The target is the YokE-like PH domain-containing protein from Mammaliicoccus.

Target sequence: MDKFDEMYDKTDYSHMSVLYKTTALVTINEDCKGDCGLFINDMFIVILNKKCDESYFLVSLHNITQKNGFLSKKAILEFPIEEDKVTIDFSFAKDRDNFIDSLNGMIESIRQKHEEEIEKERQEEYKKRDKKNIKRNALICLTKN

Starting antibody Fv, with each chain numbered sequentially: VH: QVQLQESGPGLVKPSETLSLTCTVSGFSVSSYALHWVRQAPGKGLEWLGVIRKSGITNYNTPFTSRLTISVDTSKNQFSLKLSSVTAADTAVYYCARAKNSPFDHWGQGTLVTVSS VL: EIVLTQSPDFQSVTPKEKVTITCRASQSVFKRLHWYQQKPDQSPKLLIKHVKTLKSGIPSRFSGSGSGTDFTLTINSLEAEDAATYYCQQSVDLPYTFGQGTKLEIK

Here is the predicted structure of the unmutated complex.
């Protein structure tokens, strides 16, 4: 893990706090496969080894598929916008389960913050619309009398 | 050392087809979404289209009938063809690589002038 | 299509001053908003990705903020080499779109 921590410190994400990290055998494409460091920060999953410097915006994750083999506990992450499948092979189911729990927890936190921002914008929009409606309704009341 | 380099004729006659090639190094054309962006002299950036890893293309609405983006994996190149050009197509044309959404590397750009 | 509107279109600025450039989207782009710098006769260069993530090698005087529809690029102490045109770009929906650009000049 220490060698992957040094790699993370040289990435674009070096100033972002690592919320979860692990190692696993990863396959993405012909340029990115092998034993990797996996880092989750508040926006990205970052996947590193000597040949691999890939990152994915967490909210782009569409689906997680779990597959079990004899000595294989896989998580397959689908990023349809990037057109990537990230296959992660863990030695133990516990490590896979912890990774998936951490990943889902962070994605839900990001989505909650986004929904809160949308609701604040809706409240500001309703305040503007309510001011218009109060003026219009006052005019209607005057004409009815 | 990721590099992209545009090449092609700098002058194209009206009604003809503009044809450009982007040669890439430091990565495989099959590993990233590859884009074309242009900039008319003194104007802003205009996204033209993309060829995705899957080979699926998407074009900006004004160009859907005139634009073709293709890839040649054996030469590690991708190309742009824009048919029926007019003076309005005079621009610097950039090829660009998207890595996880933004354009992290751009070519140097090539000016194409459409003139009689 | 998503329209990005930058403000201001143009700004003439004294060195060492703080510069703020805004980008407003016609609908939410979530955090898929990026900033590029283009110097005269050069190709665009990625400065900031996903609102606030600074590209390696970009000076720390650059920062980004915002979410949803309102975004800001800040240069905390302008240097002469920062004279350029700056663009925001969204990557949430096709067609990808850019702001109209903000040109910074040095007084």
């Amino acid at each position: 893990m220490d060698k992957f921590d040094e790699m993370y410190d040289k990435t674009d994400y070096s100033h972002m706090s690592v919320l979860y990290k692990t190692t696993a055998l990863v396959t993405i494409n012909e340029d990115c496969k092998g034993d990797c460091g996996l880092f989750i920060n508040d926006m990205f999953i970052v996947i590193l080894n000597k040949k691999c410097d890939e990152s994915y915006f967490l909210v782009s994750l569409h689906n997680i598929t779990q597959k079990n083999g004899f000595l294989s506990k896989k998580a397959i992450l689908e990023f349809p916008i990037e057109e990537d499948k990230v296959t992660i092979d863990f030695s133990f189911a516990k490590d896979r389960d912890n990774f998936i729990d951490s990943l889902n927890g962070m994605i839900e936190s990001i989505r909650q913050k986004h929904e809160e921002e949308i609701e604040k914008e809706r409240q500001e929009e309703y305040k503007k619309r309510d001011k218009k409606n109060i003026k219009r309704n006052a005019l209607i009341c005057l004409t009815k009398n | 050392q990721v590099q992209l380099q545009e090449s092609g004729p700098g002058l194209v006659k009206p009604s003809e087809t503009l044809s450009l090639t982007c040669t890439v190094s430091g990565f495989s054309v099959s590993s990233y979404a590859l884009h074309w962006v242009r900039q008319a002299p003194g104007k802003g950036l205009e996204w033209l289209g993309v060829i995705r890893k899957s080979g699926i293309t998407n074009y900006n609405t004004p160009f859907t009938s005139r634009l073709t983006i293709s890839v040649d994996t054996s030469k590690n190149q991708f190309s742009l063809k824009l048919s029926s050009v007019t003076a309005a197509d005079t621009a610097v044309y950039y090829c660009a690589r998207a890595k996880n959404s933004p354009f992290d590397h751009w070519g140097q750009g090539t000016l194409v002038t459409v003139s009689s | 299509e998503i329209v990005l509107t930058q403000s201001p279109d143009f700004q003439s600025v004294t060195p060492k001053e703080k510069v703020t450039i805004t980008c407003r989207a016609s609908q939410s782009v979530f955090k898929r908003l990026h900033w590029y710098q283009q110097k005269p006769d050069q190709s665009p260069k990625l400065l900031i990705k996903h609102v606030k993530t600074l590209k390696s090698g970009i000076p720390s005087r650059f920062s980004g903020s915002g979410s949803g529809t309102d975004f800001t690029l800040t240069i905390n102490s302008l240097e002469a080499e920062d004279a350029a045109t700056y663009y925001c770009q969204q990557s949430v929906d096709l067609p990808y779109t850019f702001g109209q650009g903000t040109k910074l000049e040095i007084k």

All structures and effects described here come from computation, not from experiment.

## Trial 1: light-chain R32G

The light-chain edit R32G, in CDR-L1, is expected to hurt binding relative to the starting design, which serves as the parent until a variant improves on it. The arginine lies against target F57 and hydrogen-bonds to target S60. The variant cannot be placed reliably, but glycine has no side chain and presumably gives up these contacts.

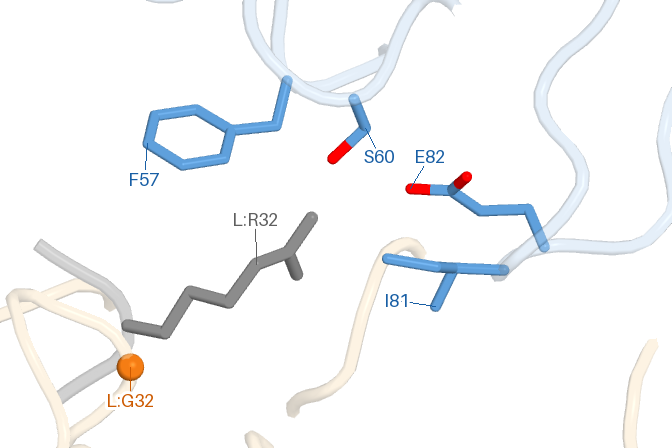
Light-chain R32G near target F57, S60, I81 and E82, with the old side chain in gray, the new residue in orange and the target in blue. The close-ups each come from a single predicted structure, whose polar contacts are dashed; the text follows the consensus of the predictions, so the two can differ.

## Trial 2: heavy-chain S28A

Heavy-chain S28A, in CDR-H1, leaves predicted binding about the same and is not kept. The serine only grazes target E30 and D31, and the alanine grazes D31, so the hydroxyl appears to contribute little.

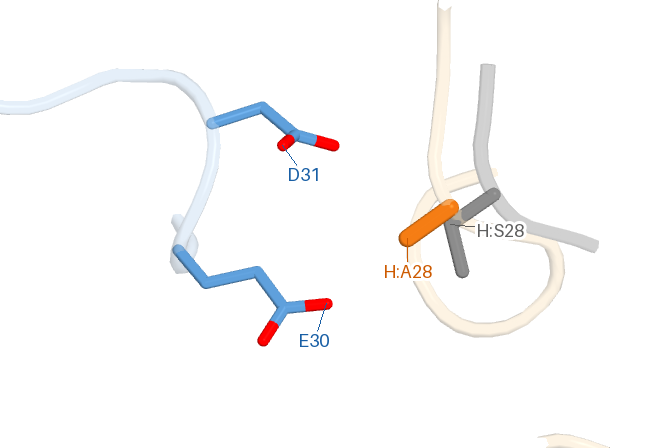
Heavy-chain S28A beside target E30 and D31.

## Trial 3: heavy-chain K53N

With heavy-chain K53N, in CDR-H2, the modelled interaction gets much weaker. The parent's lysine forms a salt bridge with target D84, hydrogen-bonds to the backbone of target E82, and meets target E83 through packing and a hydrogen bond from its own backbone. The variant's contacts are uncertain, but a short, neutral asparagine probably lacks the reach and charge for this acidic stretch.

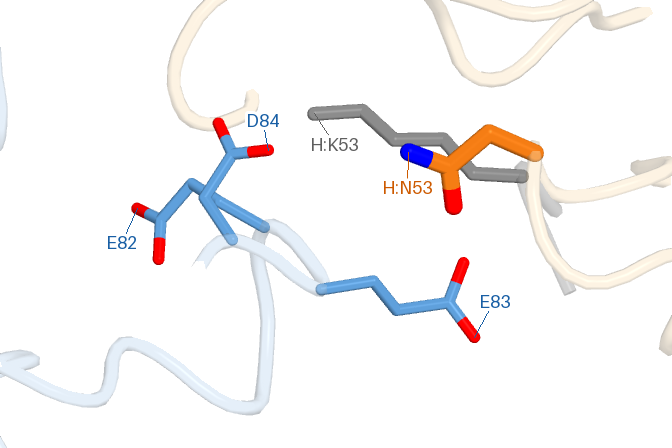
Heavy-chain K53N, overlaid on the parent's pose, with target E82, E83 and D84.

## Trial 4: heavy-chain N100K

Heavy-chain N100K, in CDR-H3, gives a far poorer predicted binder. The asparagine rests against target S55, on a strand, and hydrogen-bonds to its side chain and backbone. No dependable structure emerges for the variant. A compact amide that both donates and accepts hydrogen bonds may suit this site better than a long cation, despite the acidic residues nearby.

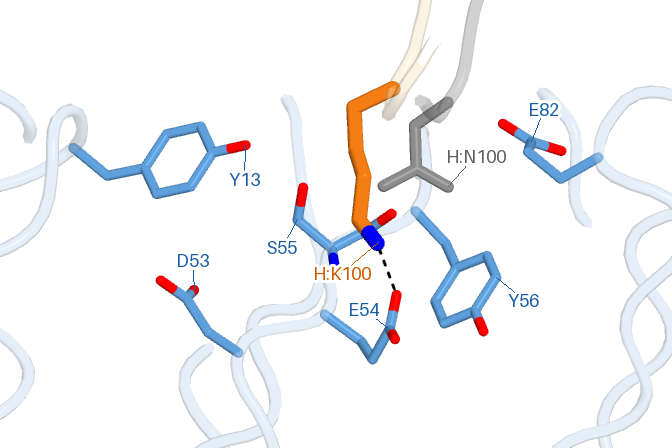
Heavy-chain N100K among target Y13, D53, E54, S55, Y56 and E82.

## Trial 5: heavy-chain Y32G and R52N, light-chain F30Y

Together, heavy-chain Y32G and R52N and light-chain F30Y are predicted to diminish binding sharply. In the parent, heavy-chain Y32 hydrogen-bonds to target E54, heavy-chain R52 lies along target E83, and light-chain F30 sits on a hydrophobic patch of target F57, V59, I110 and H114. The edits remove one side chain, shorten another and add a hydroxyl near nonpolar surface. Any of these could be costly, and with the variant's placement unresolved, none can be singled out.

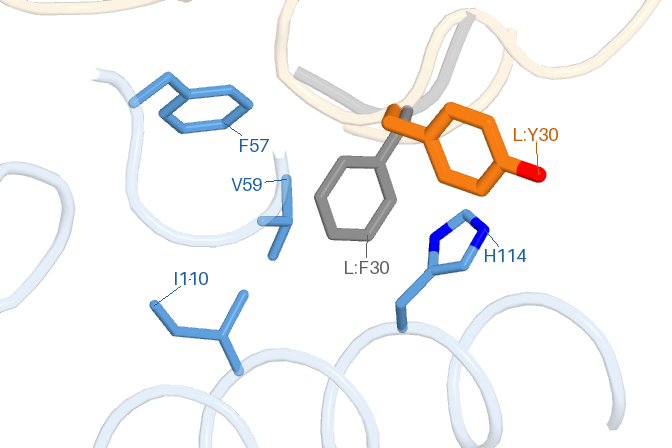
Light-chain F30Y, overlaid on the parent's pose, with target F57, V59, I110 and H114.

## Trial 6: heavy-chain K99Q

Heavy-chain K99Q, in CDR-H3, is expected to hurt badly. The lysine hydrogen-bonds to the backbone of target D53, while the glutamine's contacts cannot be assigned. Since glutamine can also donate a hydrogen bond, the loss of positive charge beside target D53 and E54 is a plausible cause.

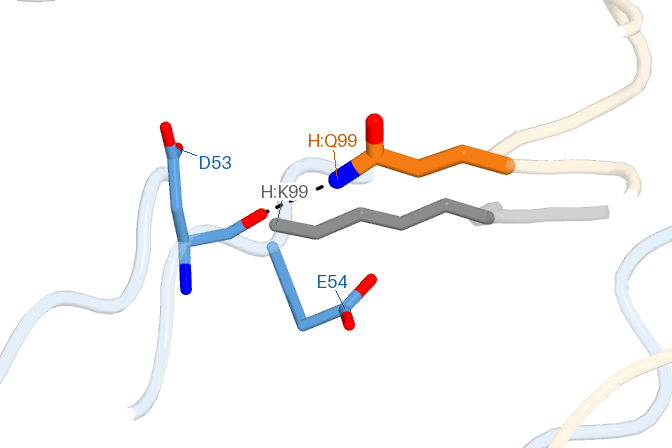
Heavy-chain K99Q beside target D53 and E54.

## Trial 7: light-chain L54Y

Light-chain L54Y, in CDR-L2, makes no appreciable difference to the modelled interaction, and the parent stands. Both residues brush target D12, and the tyrosine also skims target H15. Elsewhere, heavy-chain Y32 gains packing with target E54 and light-chain T53 with target F44, while light-chain K52 loses its contact with target M43. The position seems too peripheral for a larger ring to matter.

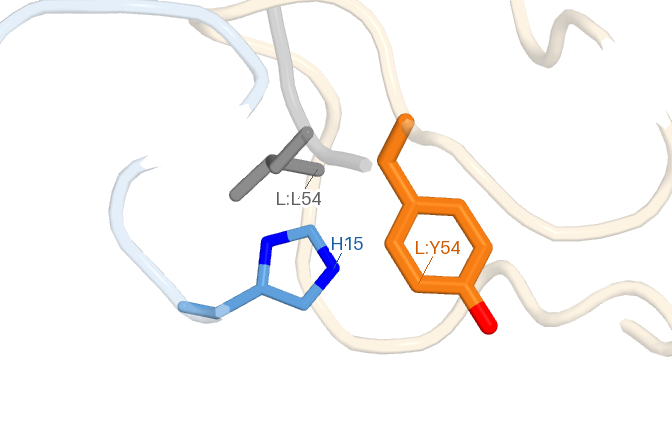
Light-chain L54Y near target H15.

## Trial 8: heavy-chain R52H

The variant carrying heavy-chain R52H, in CDR-H2, is a much poorer predicted binder. The arginine lies against target E83 without a modelled salt bridge, and the histidine cannot be located with confidence, so the contacts do not fully explain so large a loss. Arginine's length and charge may both count near this acidic surface.

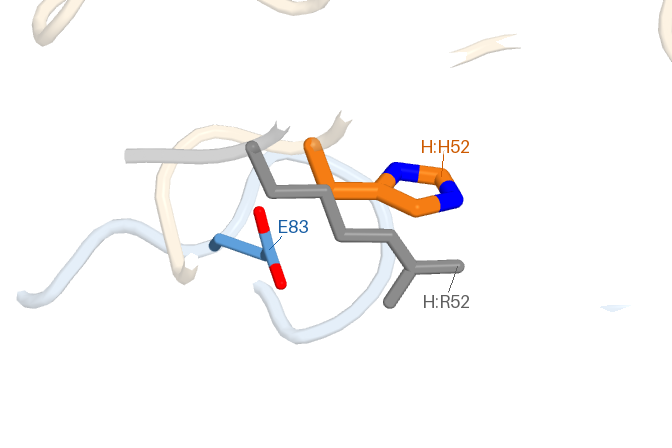
Heavy-chain R52H beside target E83.

## Trial 9: light-chain R32K

Light-chain R32K is predicted to diminish binding greatly. The charge is conserved, yet the model finds no settled arrangement for the complex. As glycine also fares poorly here, the likely requirement is arginine's flat guanidinium group, whose shape could combine packing against target F57 with the hydrogen bond to target S60.

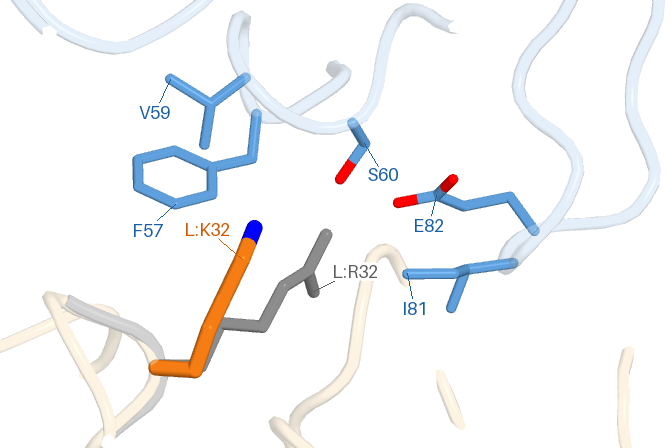
Light-chain R32K, overlaid on the parent's pose, with target F57, V59, S60, I81 and E82.

## Trial 10: heavy-chain S54T

Heavy-chain S54T, in CDR-H2, weakens the modelled interaction, so the starting design remains the parent. The serine hydrogen-bonds to target E83 through both its backbone and its hydroxyl. Threonine retains the hydroxyl, but its extra methyl group may disturb that geometry, although the variant's structure is too uncertain to confirm this.

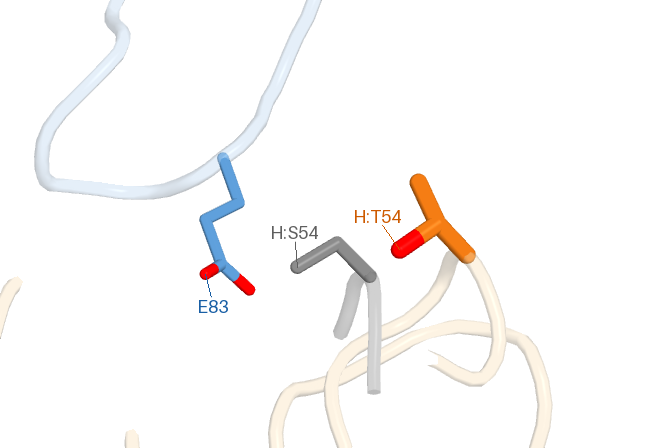
Heavy-chain S54T beside target E83.

## Trial 11: heavy-chain Y32R

Heavy-chain Y32R, in CDR-H1, is predicted to boost binding. The tyrosine's hydrogen bond to target E54 gives way to a salt bridge with the same residue. Pairing this carboxylate with a full positive charge probably accounts for the gain, and the variant becomes the parent.

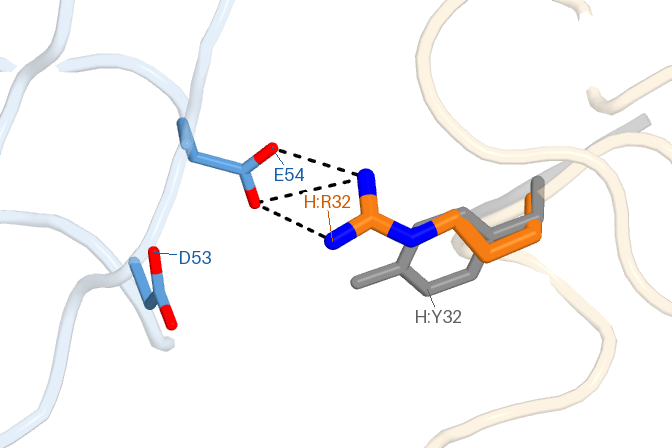
Heavy-chain Y32R beside target D53 and E54.

## Trial 12: light-chain K49G, T53V and S56P

Light-chain K49G, in the framework, together with T53V and S56P, in CDR-L2, is expected to help, and all three are carried forward. Light-chain K49 lies against target D12 and Y13, with a salt bridge to the first and a hydrogen bond to the second, whereas glycine makes no lasting contact. Target Y13 gains a hydrogen bond with heavy-chain N100 instead. The valine keeps the threonine's packing against target Y13 and F44 and adds target M16. The proline still touches target D12 but, lacking an amide hydrogen, loses the serine's backbone hydrogen bond. Better nonpolar packing may outweigh the polar losses, though this trial alone cannot apportion the credit.

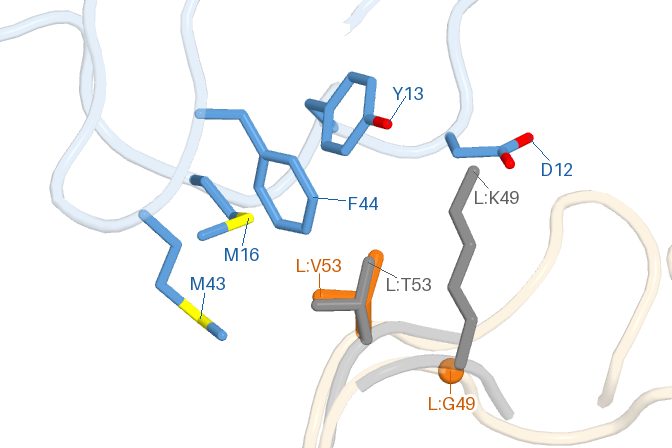
Light-chain T53V and K49G with target D12, Y13, M16, M43 and F44.

## Trial 13: light-chain P56S

Light-chain P56S yields a better predicted binder, which becomes the parent. Where proline merely rests against target D12, serine hydrogen-bonds to it through both backbone and side chain. These bonds probably explain the improvement, and they suggest that the preceding trial gains in spite of its proline.

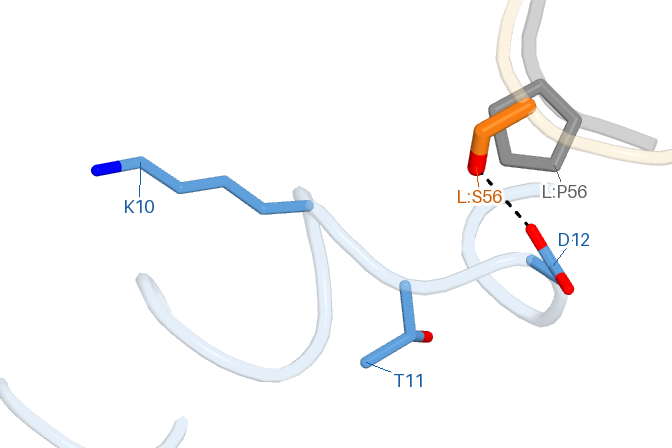
Light-chain P56S beside target K10, T11 and D12.

## Trial 14: light-chain G49K

With light-chain G49K, predicted binding is essentially unchanged, and the parent keeps its glycine. The lysine recovers its packing, its salt bridge to target D12 and its hydrogen bond to target Y13, and light-chain S56 gains packing with target D12. Losses elsewhere may offset this: heavy-chain K99 gives up a salt bridge to target D53, heavy-chain N100 its contact with target Y56, and light-chain V53 its contact with target F44.

This variant differs from the trial 11 design only by light-chain T53V, yet it matches a parent that has since improved. By inference, the valine is the main source of that gain.

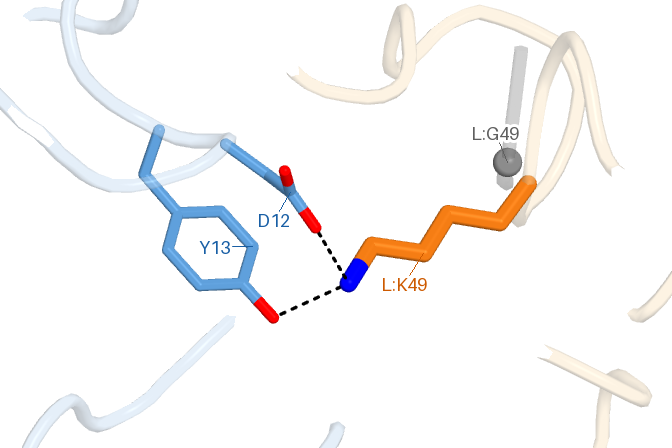
Light-chain G49K beside target D12 and Y13.

## The preferred design and its interface

The best design is that of trial 13, which carries heavy-chain Y32R and light-chain K49G and T53V. It is a far better predicted binder than the start, and its interface is modelled with confidence.

Final sequence: VH: QVQLQESGPGLVKPSETLSLTCTVSGFSVSSRALHWVRQAPGKGLEWLGVIRKSGITNYNTPFTSRLTISVDTSKNQFSLKLSSVTAADTAVYYCARAKNSPFDHWGQGTLVTVSS VL: EIVLTQSPDFQSVTPKEKVTITCRASQSVFKRLHWYQQKPDQSPKLLIGHVKVLKSGIPSRFSGSGSGTDFTLTINSLEAEDAATYYCQQSVDLPYTFGQGTKLEIK

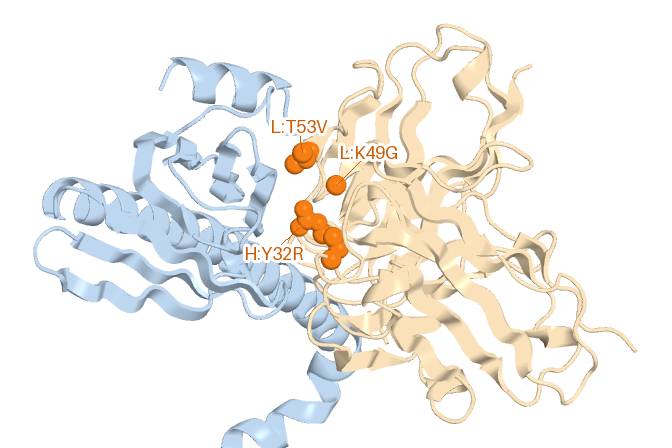
The whole final complex, with the target in pale blue, the binder in pale orange and the side chains that differ from the start as orange spheres.

On the heavy chain, the predictions favor long, positive side chains facing the target's acidic stretches: R32 and K99 toward target E54 and D53, and R52 and K53 toward target E83 and D84. Alongside them they favor compact hydrogen-bonding residues, with S54 at target E83 and N100 at target S55 and the backbone of F57.

On the light chain, they favor nonpolar V53 against target Y13, M16 and F44, arginine at position 32 for target F57 and S60, and serine at position 56 for target D12. Light-chain F30, K31 and H50 cover further hydrophobic surface, and K52 and K55 pair with target D42 and D12, though none of these is varied alone. Heavy-chain position 28 and light-chain positions 49 and 54 tolerate the alternatives tried.

The predictions disfavor removing positive charge opposite the acidic stretches, placing lysine at heavy-chain 100, and placing proline at light-chain 56. Even conservative exchanges, such as lysine at light-chain 32 or threonine at heavy-chain 54, are expected to hurt, so side-chain shape appears to matter here as well as charge.